# Editing a minibinder against Thiothrix terminase

The target is a terminase from Thiothrix.

Target sequence: MLSPAAQHRQQHDVQLQVQREQATHDAPIVAPVSEEHAAGNDYRLMRIRLDDDARRLASIRSRDRANQMKHSILPHYWNYCSAVISRNTTKPDSVITRVCIWCFDIGEISNGLLLAEFALGRYLTKPDGYRHTQSPAGFKRNLAEILAETLADTVLKNQTPHSAANHLWHLMELVKQHDITDHINAKLHRAYAMAVVSTDPATAIQHYTESERLRPLASNRKVISRLEKQKEIRHETE

Starting binder: DDDDDDDDDDDDDDDDWSDYIRAQANLALAILRYLSRRFADFDPKGVDPDEAKSFAKRMYLFAQNYVELYRLAYEYLNE

In silico complex, binder last:
Amino acid sequence: MLSPAAQHRQQHDVQLQVQREQATHDAPIVAPVSEEHAAGNDYRLMRIRLDDDARRLASIRSRDRANQMKHSILPHYWNYCSAVISRNTTKPDSVITRVCIWCFDIGEISNGLLLAEFALGRYLTKPDGYRHTQSPAGFKRNLAEILAETLADTVLKNQTPHSAANHLWHLMELVKQHDITDHINAKLHRAYAMAVVSTDPATAIQHYTESERLRPLASNRKVISRLEKQKEIRHETE
Amino acid sequence: DDDDDDDDDDDDDDDDWSDYIRAQANLALAILRYLSRRFADFDPKGVDPDEAKSFAKRMYLFAQNYVELYRLAYEYLNE
């Protein structure tokens, strides 16, 4: 049982962890541009721009201001991303992966999913390819994990709208065959359950149950029980 | 009045919106071509029906999103 002061400290510690994870999204890419990796002049030039943009973002102390700058930065990458996707390369691309992450950071999930279809479909999430987006100090997640946790945390913190349901479903389909931790996968299932609970309680129960299987929480069991009772009452009053 | 050397059209803010729509259309077209190629590579004898349904729904969601985006852009440009 936590005192009020301890509860405030716990909430503060969770907020600091979220801020540290977001900082890795904005950190400059430290991995060098390999000769085989740079399939052409376009990648080298876009890495220079990306590294400059990441340095500018990392210098901004306010998370809201950094995310606002991403809105003006991201459109400069669309033509590059289109060209890479059209060439259908299998080589790792740190520009597409970072741009994909930034799309999710600012809530442009439809554009992020476009990039994720390519990046996750071409196995650009391999540890070697993905490591180009890490800081040396402790980047610990692959692209699928980053996208899943970012979207899930956004939905879990918000008043859950129906439009998030399609985004979550889409991302869940993309990450099915990728190796993500049980903790992140549990968050993803719980977020999806919350997104559909008002329109499809049976599906919500299924995903709360899967979230509970991946990471047992008393709150999942309470929600499941409540939804099953509500389902029985509705059927009785028809 | 120019800000940075990283933008092609900084001097003409009114045209930035049509350049934005064009870049979005090019990205969507590139993805649709990529996904269509992946779908055409399905071997019907070896394809899990649930995976084929998943693929079709993901394509539908992309198309639905871009139809809505272009409808809004059309209304804006014609007001």
């Amino acid at each position: 049982m936590l005192s009020p002061a301890a509860q405030h400290r716990q909430q503060h510690d969770v907020q600091l962890q979220v801020q540290r994870e977001q900082a890795t999204h904005d950190a400059p890419i430290v991995a060098p541009v390999s000769e085989e990796h740079a399939a052409g002049n376009d990648y080298r030039l876009m890495r220079i721009r990306l590294d400059d943009d990441a340095r500018r973002l990392a210098s901004i102390r306010s998370r809201d201001r950094a995310n606002q700058m991403k809105h003006s930065i991201l459109p400069h990458y669309w033509n590059y991303c289109s060209a890479v996707i059209s060439r259908n390369t299998t080589k790792p691309d740190s520009v597409i992966t970072r741009v994909c992450i930034w799309c999710f950071d600012i809530g442009e999930i439809s554009n992020g999913l476009l990039l994720a279809e390519f990046a996750l479909g071409r196995y650009l999430t391999k540890p070697d390819g993905y490591r180009h987006t890490q800081s040396p100090a402790g980047f610990k997640r692959n692209l699928a994990e980053i996208l899943a946790e970012t979207l899930a945390d956004t939905v879990l913190k918000n008043q859950t709208p129906h439009s998030a349901a399609n985004h979550l479903w889409h991302l869940m389909e993309l990450v099915k065959q990728h190796d993500i931790t049980d903790h992140i996968n549990a968050k993803l299932h719980r977020a999806y359950a919350m997104a559909v609970v008002s329109t499809d309680p049976a599906t919500a129960i299924q995903h709360y149950t899967e979230s509970e299987r991946l990471r047992p929480l008393a709150s999942n069991r309470k929600v499941i029980s409540r939804l099953e009772k509500q389902k029985e009452i509705r059927h009785e009053t028809e | 009045d120019d800000d940075d050397d990283d933008d092609d059209d900084d001097d003409d803010d009114d045209d930035d919106w049509s350049d934005y729509i064009r870049a979005q259309a090019n990205l969507a077209l590139a993805i649709l071509r990529y996904l269509s190629r992946r779908f055409a590579d399905f071997d019907p004898k070896g394809v899990d029906p649930d995976e084929a349904k998943s693929f079709a729904k993901r394509m539908y969601l992309f198309a639905q999103n871009y139809v809505e985006l272009y409808r809004l852009a059309y209304e804006y440009l014609n007001e």

All structures and binding effects here are computed, not measured.

## 1. K53N/F62V

The binder's F62, on helix 3, rests against target L113, L114, E117 and H170; its K53 has no lasting contact. So, this mutant versus the starting design: it is predicted to bind tighter, and becomes the reference.

V62 touches only target L114, which binder A28 now reaches too, while Y20 gains a hydrogen bond to target H76. A smaller side chain may let the helices settle better, though K53N could contribute.

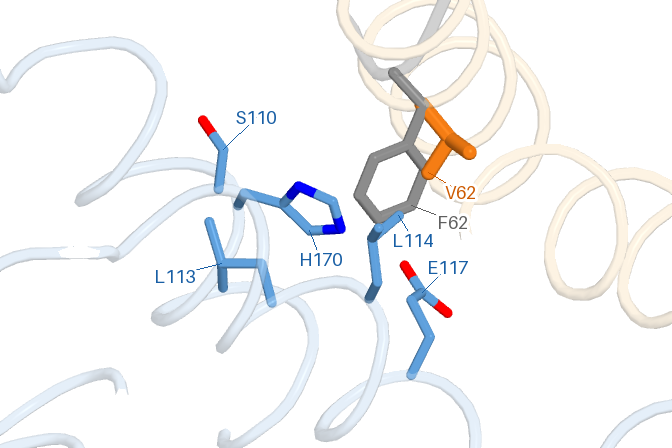
F62V near target L113, L114, E117 and H170, with the old side chain gray, the new one orange and the target's residues blue. Dashes in these pictures mark polar contacts in a single prediction; some don't hold up in repeat predictions, and the text doesn't count them.

## 2. Q24H/K57P/V62I/N65P

Q24, on helix 2, contacts target W78 and N111. K57 lies against target W169, V62 meets L114, and N65 grazes S110 and L114. Grafting these edits onto the reference greatly loosens its predicted grip.

H24 preserves the glutamine's contacts, and I62 adds target E117 and H170. The likelier culprits are the prolines in helix 3, which cannot donate the backbone hydrogen bonds a helix needs.

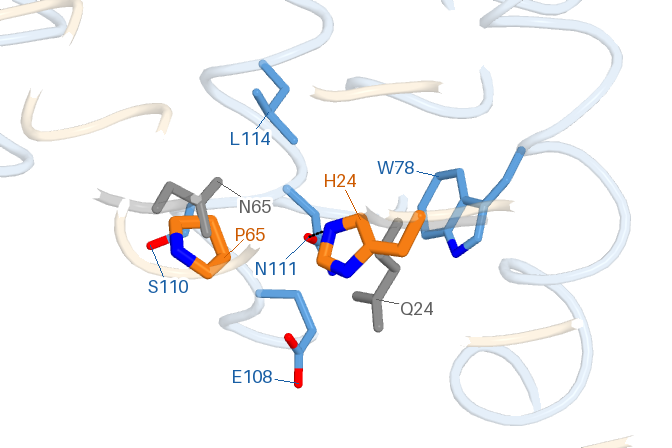
Q24H and N65P near target W78, S110, N111 and L114.

## 3. L27A/R58P

L27 nestles among target W78, C81, L114 and L115. R58 forms a salt bridge with target E117 and lies against W169, H170 and L174. According to the prediction, this mutant binds far worse than the reference.

No reliable binding arrangement emerges. Alanine gives up hydrophobic bulk, while proline removes the charge and probably distorts helix 3. Either might be enough.

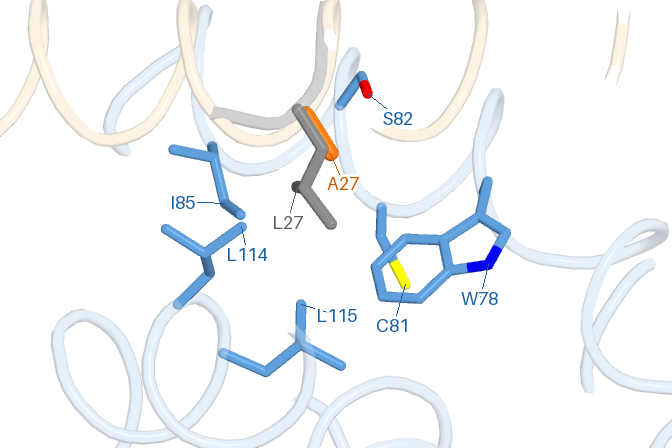
L27A near target W78, C81, L114 and L115.

## 4. Y20I/L27H/R58N/N65F

Y20 contacts target P75 and H76, L27 fills the hydrophobic patch by W78, R58 pairs with E117, and N65 skims S110. In simulations, this mutant is predicted to bind less favorably than the reference.

The binder docks differently, with H27 against target D42, L45 and M46, and F65 against target I29, N41 and L45. Losing both the leucine and the arginine plausibly makes the original site unattractive.

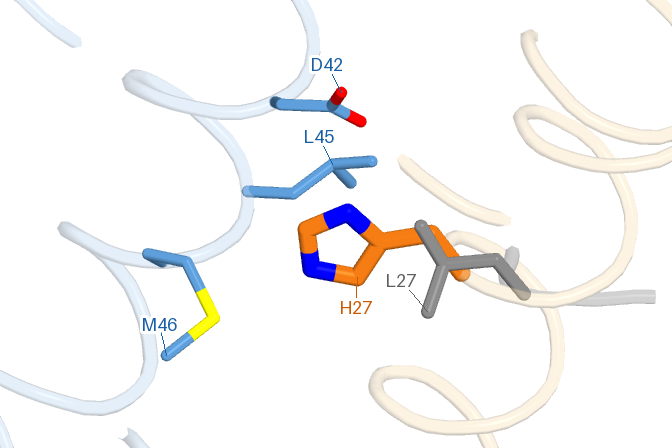
L27H near target D42, L45 and M46, with the old binder laid onto the new pose.

## 5. A23Y/A28L

These helix 2 alanines touch target W78 and L114, respectively. The mutant is expected to be about as able to bind as the reference, which stays.

Y23 adds target N79 and L28 keeps L114, but binder Y20 loses target P75 and H76. The gains and losses may cancel.

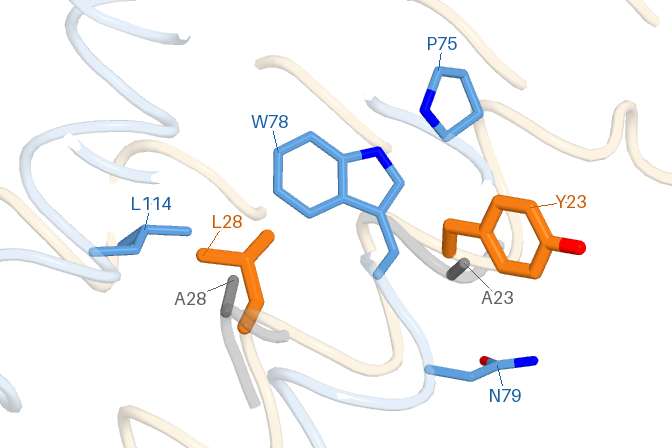
A23Y and A28L near target W78, N79 and L114.

## 6. A23I/R58K

A23 sits against target W78, and R58 bridges to E117 beside W169, H170 and L174. Set against the reference, this mutant is predicted to bind far more weakly.

K58 keeps the salt bridge but loses target L174. I23 still meets W78, while binder Y20 leaves target H76. Charge alone may not replace arginine's broad, flat tip, although the branched isoleucine could also be responsible.

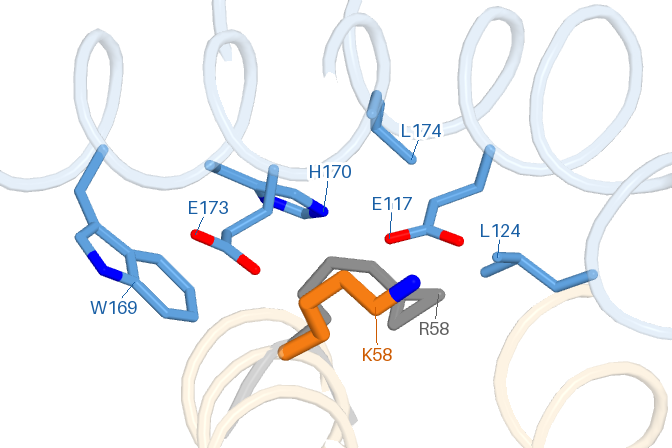
R58K near target E117, W169, H170 and L174.

## 7. Q24L/R38K/F39L/D48S

Q24 lies on target W78 and hydrogen-bonds to N111, while R38 bonds to the backbone of G121. Binder F39 and loop residue D48 have no persistent target contacts. Adding these edits improves the predicted grip, making this the new reference.

L24 rests against target W78 and N111, K38 only brushes G121, and binder N65 gains a bond to the target's S110 backbone. Leucine should suit the tryptophan's greasy face, but no edit can be credited separately.

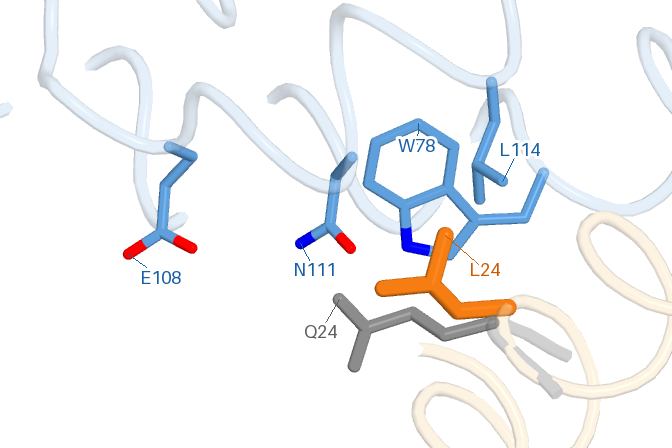
Q24L near target W78 and N111.

## 8. K57Y/R58L/L61V/L69N

Along helix 3, K57 touches target W169, R58 pairs with E117, L61 covers N166, W169 and H170, and L69 grazes N111. The prediction has this mutant binding far worse than the reference.

Y57 and L58 both contact target W169, but the salt bridge is gone and V61 hardly reaches H170. Hydrophobic contact apparently cannot make up for the lost charge pairing and shorter reach.

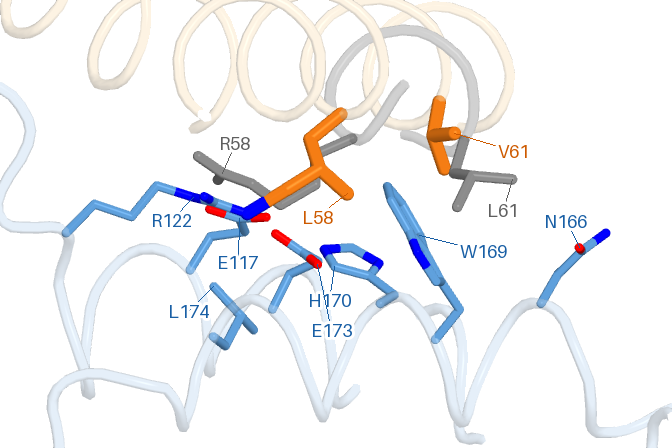
R58L and L61V near target E117, N166, W169 and H170.

## 9. L35W/R37A

On helix 2, L35 leans on target E117, and R37 lightly touches I85, S86 and N88. In the simulated complex, this mutant is computed to bind much less favorably than the reference.

W35 keeps target E117, which gains a salt bridge from binder K38, and A37 loses contact. Farther away, binder Y20 leaves target H76 and L24 leaves N111. The bulky tryptophan may shift the helix, or R37 may matter more than its light contacts suggest.

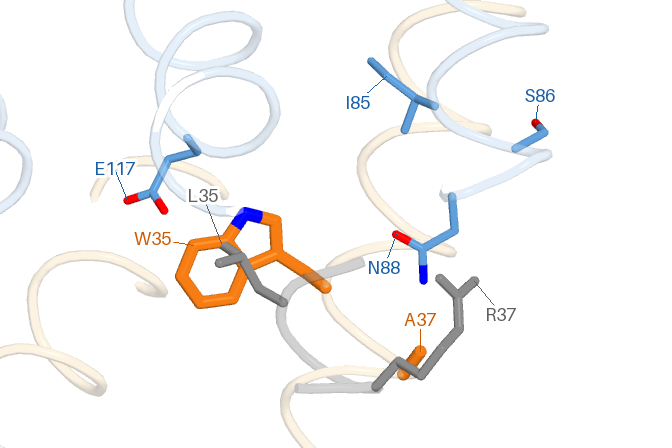
L35W and R37A near target I85, S86, N88 and E117.

## 10. Y20A/N65Y

Y20 contacts target P75 and H76, and N65 hydrogen-bonds to N111 and the S110 backbone. These edits are expected to leave binding about the same, so the reference stands.

A20 retains only target P75. Y65 lies across S110, N111 and L114, still bonding to N111. Either the H76 contact is dispensable or the new tyrosine compensates.

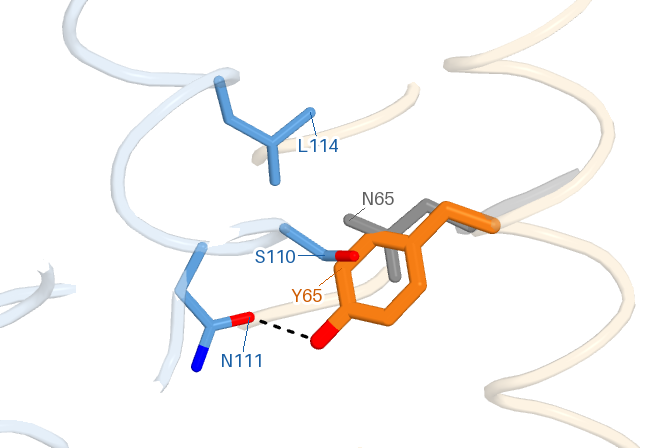
N65Y near target S110, N111 and L114.

## 11. A23Y/R37K

A23 touches target W78, while R37 skims I85, S86 and N88. So, this mutant versus the reference: predicted binding is weaker.

Y23 reaches target W78, S82 and N111, and binder Y20 moves from P75 and H76 to W78 and E108. K37 just grazes N88. A23Y was tolerated in mutant 5, so R37K or the different background may explain the drop.

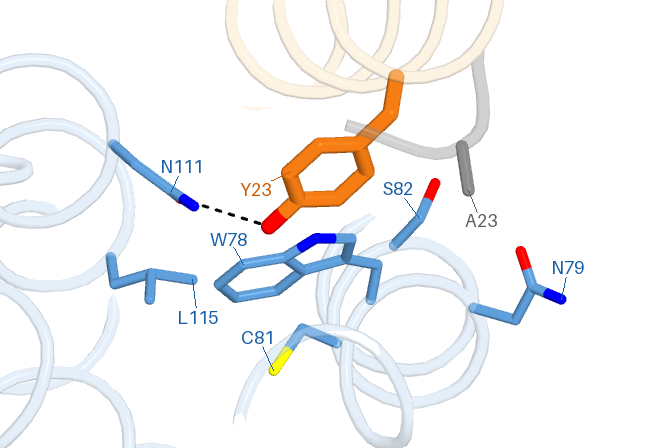
A23Y near target W78, S82 and N111.

## 12. A30E/K57F/N65F/L69V

A30 rests on target I85, K57 on W169, N65 bonds to S110 and N111, and L69 brushes N111. Grafting these edits onto the reference sharply weakens its modelled grip.

The model finds no dependable placement. Glutamate puts a charge against hydrophobic I85, and phenylalanine cannot make N65's side-chain hydrogen bonds. Both are plausible causes.

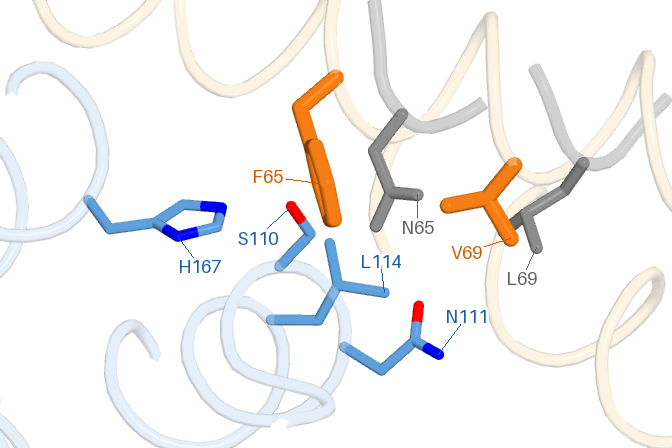
N65F and L69V near target S110, N111 and L114, with the mutant laid onto the earlier design's pose.

## 13. A23L/S54K/K57P/R58L

A23 meets target W78, S54 hydrogen-bonds to E173, K57 lies on W169, and R58 pairs with E117. According to the prediction, this mutant binds far worse than the reference.

Again the binding arrangement is uncertain. A helix-breaking proline beside the lost arginine probably undermines this stretch of helix 3.

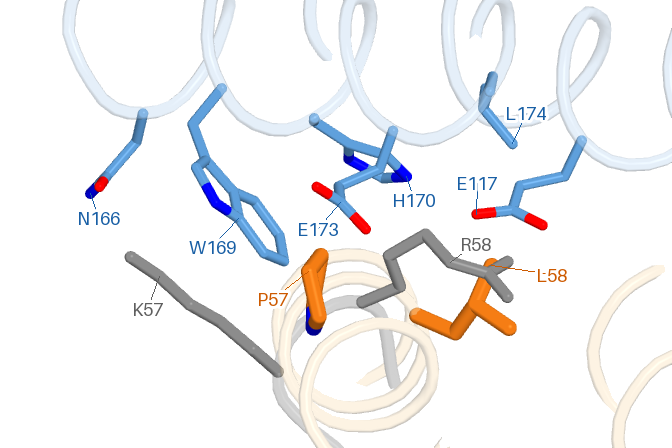
R58L and K57P near target E117, W169 and H170, with the mutant laid onto the earlier design's pose.

## 14. K57R/L69Y

K57 lies against target W169, and L69 only skims N111. In simulations, this mutant is predicted to bind about as favorably as the reference, which is kept.

R57 keeps target W169 and hydrogen-bonds to N166. Y69 bonds to N111, but binder N65 loses its bonds to target S110 and N111. This looks like an even trade.

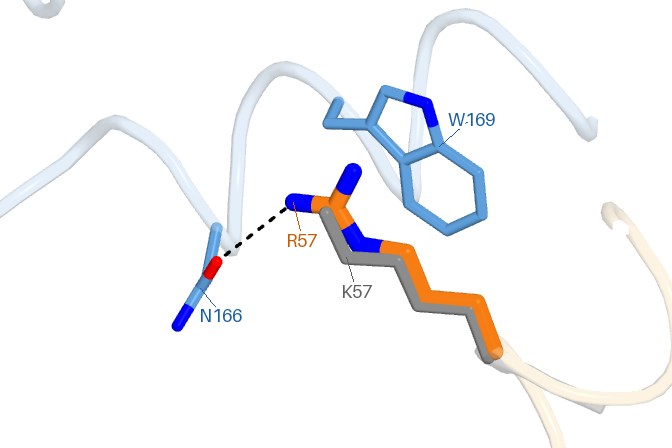
K57R near target N166 and W169.

## 15. Y20L/L24M/Y34F/K57N

Y20 contacts target P75 and H76, L24 covers W78 and N111, Y34 meets N88 and F118, and K57 touches W169. These edits are expected to leave the binder much less able to bind than the reference.

L20 loses target H76, M24 makes only glancing contact, and F34 shifts to I85, F118 and Y123. N57 keeps target W169, but binder R58 loses it. Several small losses may add up.

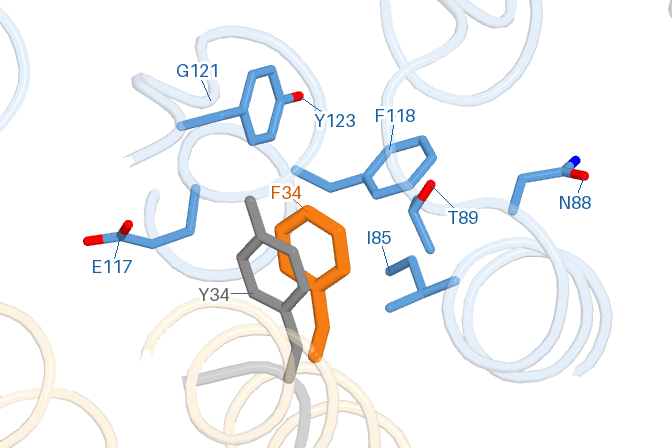
Y34F near target I85, N88, F118 and Y123.

## 16. L35S/R58N

L35 and R58 both contact target E117, the arginine through its salt bridge. Compared with the reference, this mutant is predicted to bind far more weakly.

S35 loses contact, and N58 scarcely reaches the arginine's partners. Binder K38 pairs with target E117 instead, but that apparently cannot replace the packing of two longer side chains.

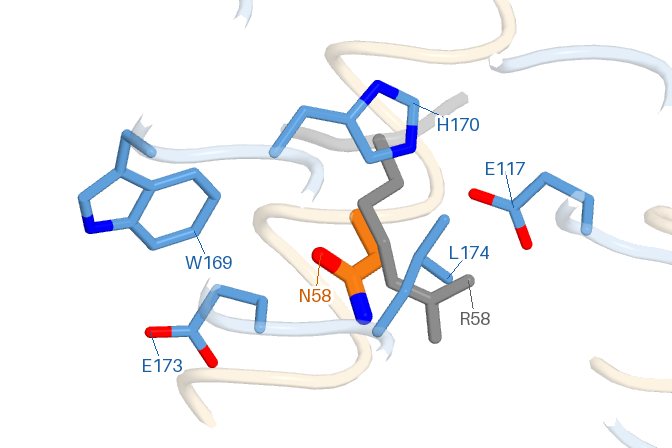
R58N near target E117, W169, H170 and L174.

## 17. A23G/L24Q/R37I/V62Y

A23 and L24 touch target W78, R37 brushes I85, S86 and N88, and V62 meets L114. Putting these edits into the reference greatly loosens its predicted grip.

Y62 hydrogen-bonds to target E117, H170 and the L113 backbone, yet G23 barely reaches W78, Q24 lacks leucine's N111 contact, and I37 loses touch. An aromatic at 62 may hold the helices off the surface, as suspected for F62, and glycine may destabilize helix 2.

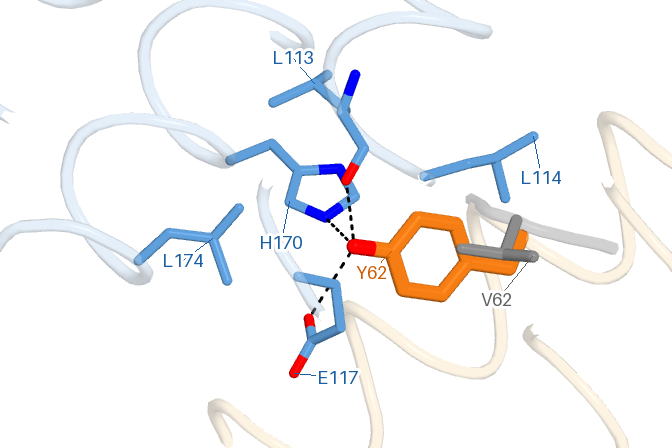
V62Y near target L113, L114, E117 and H170.

## The final design and what the target wants

The best design overall is mutant 7, carrying Q24L/R38K/F39L/D48S/K53N/F62V. It has a confidently modelled interface and is predicted to bind far better than the start.

Final binder: DDDDDDDDDDDDDDDDWSDYIRALANLALAILRYLSRKLADFDPKGVSPDEANSFAKRMYLVAQNYVELYRLAYEYLNE

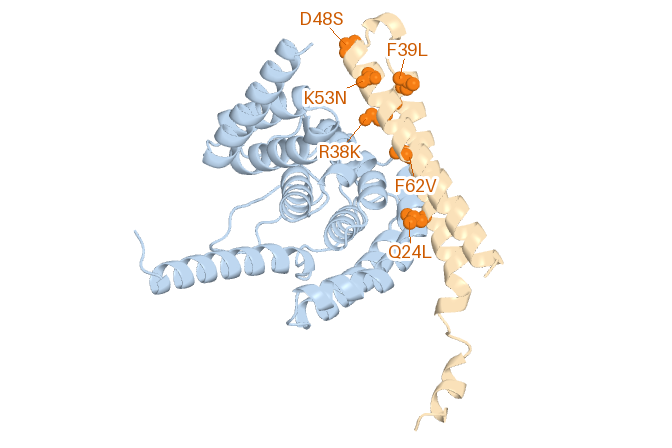
The final complex, with the target pale blue, the binder pale orange and side chains that differ from the start as orange spheres.

On helix 2, the predictions favor hydrophobic L24, L27 and I31 over the target's W78, I85, L114 and L115 patch. Small A30 sits against target I85, Y34 against F118, and medium-sized L35 against E117.

On helix 3, they favor arginine at 58, pairing with target E117 while lying against W169, H170 and L174. Every mutant replacing it is predicted to fare worse, though always with other edits present. Binder L61 and a long, basic residue at 57 cover target W169, compact valine at 62 suits L114, and asparagine or tyrosine at 65 can hydrogen-bond to N111.

The predictions argue against prolines in helix 3, a small or polar residue at 27, and probably an aromatic at 62. Replacing R37 also deserves caution, since every such mutant loses ground for reasons its contacts leave unclear.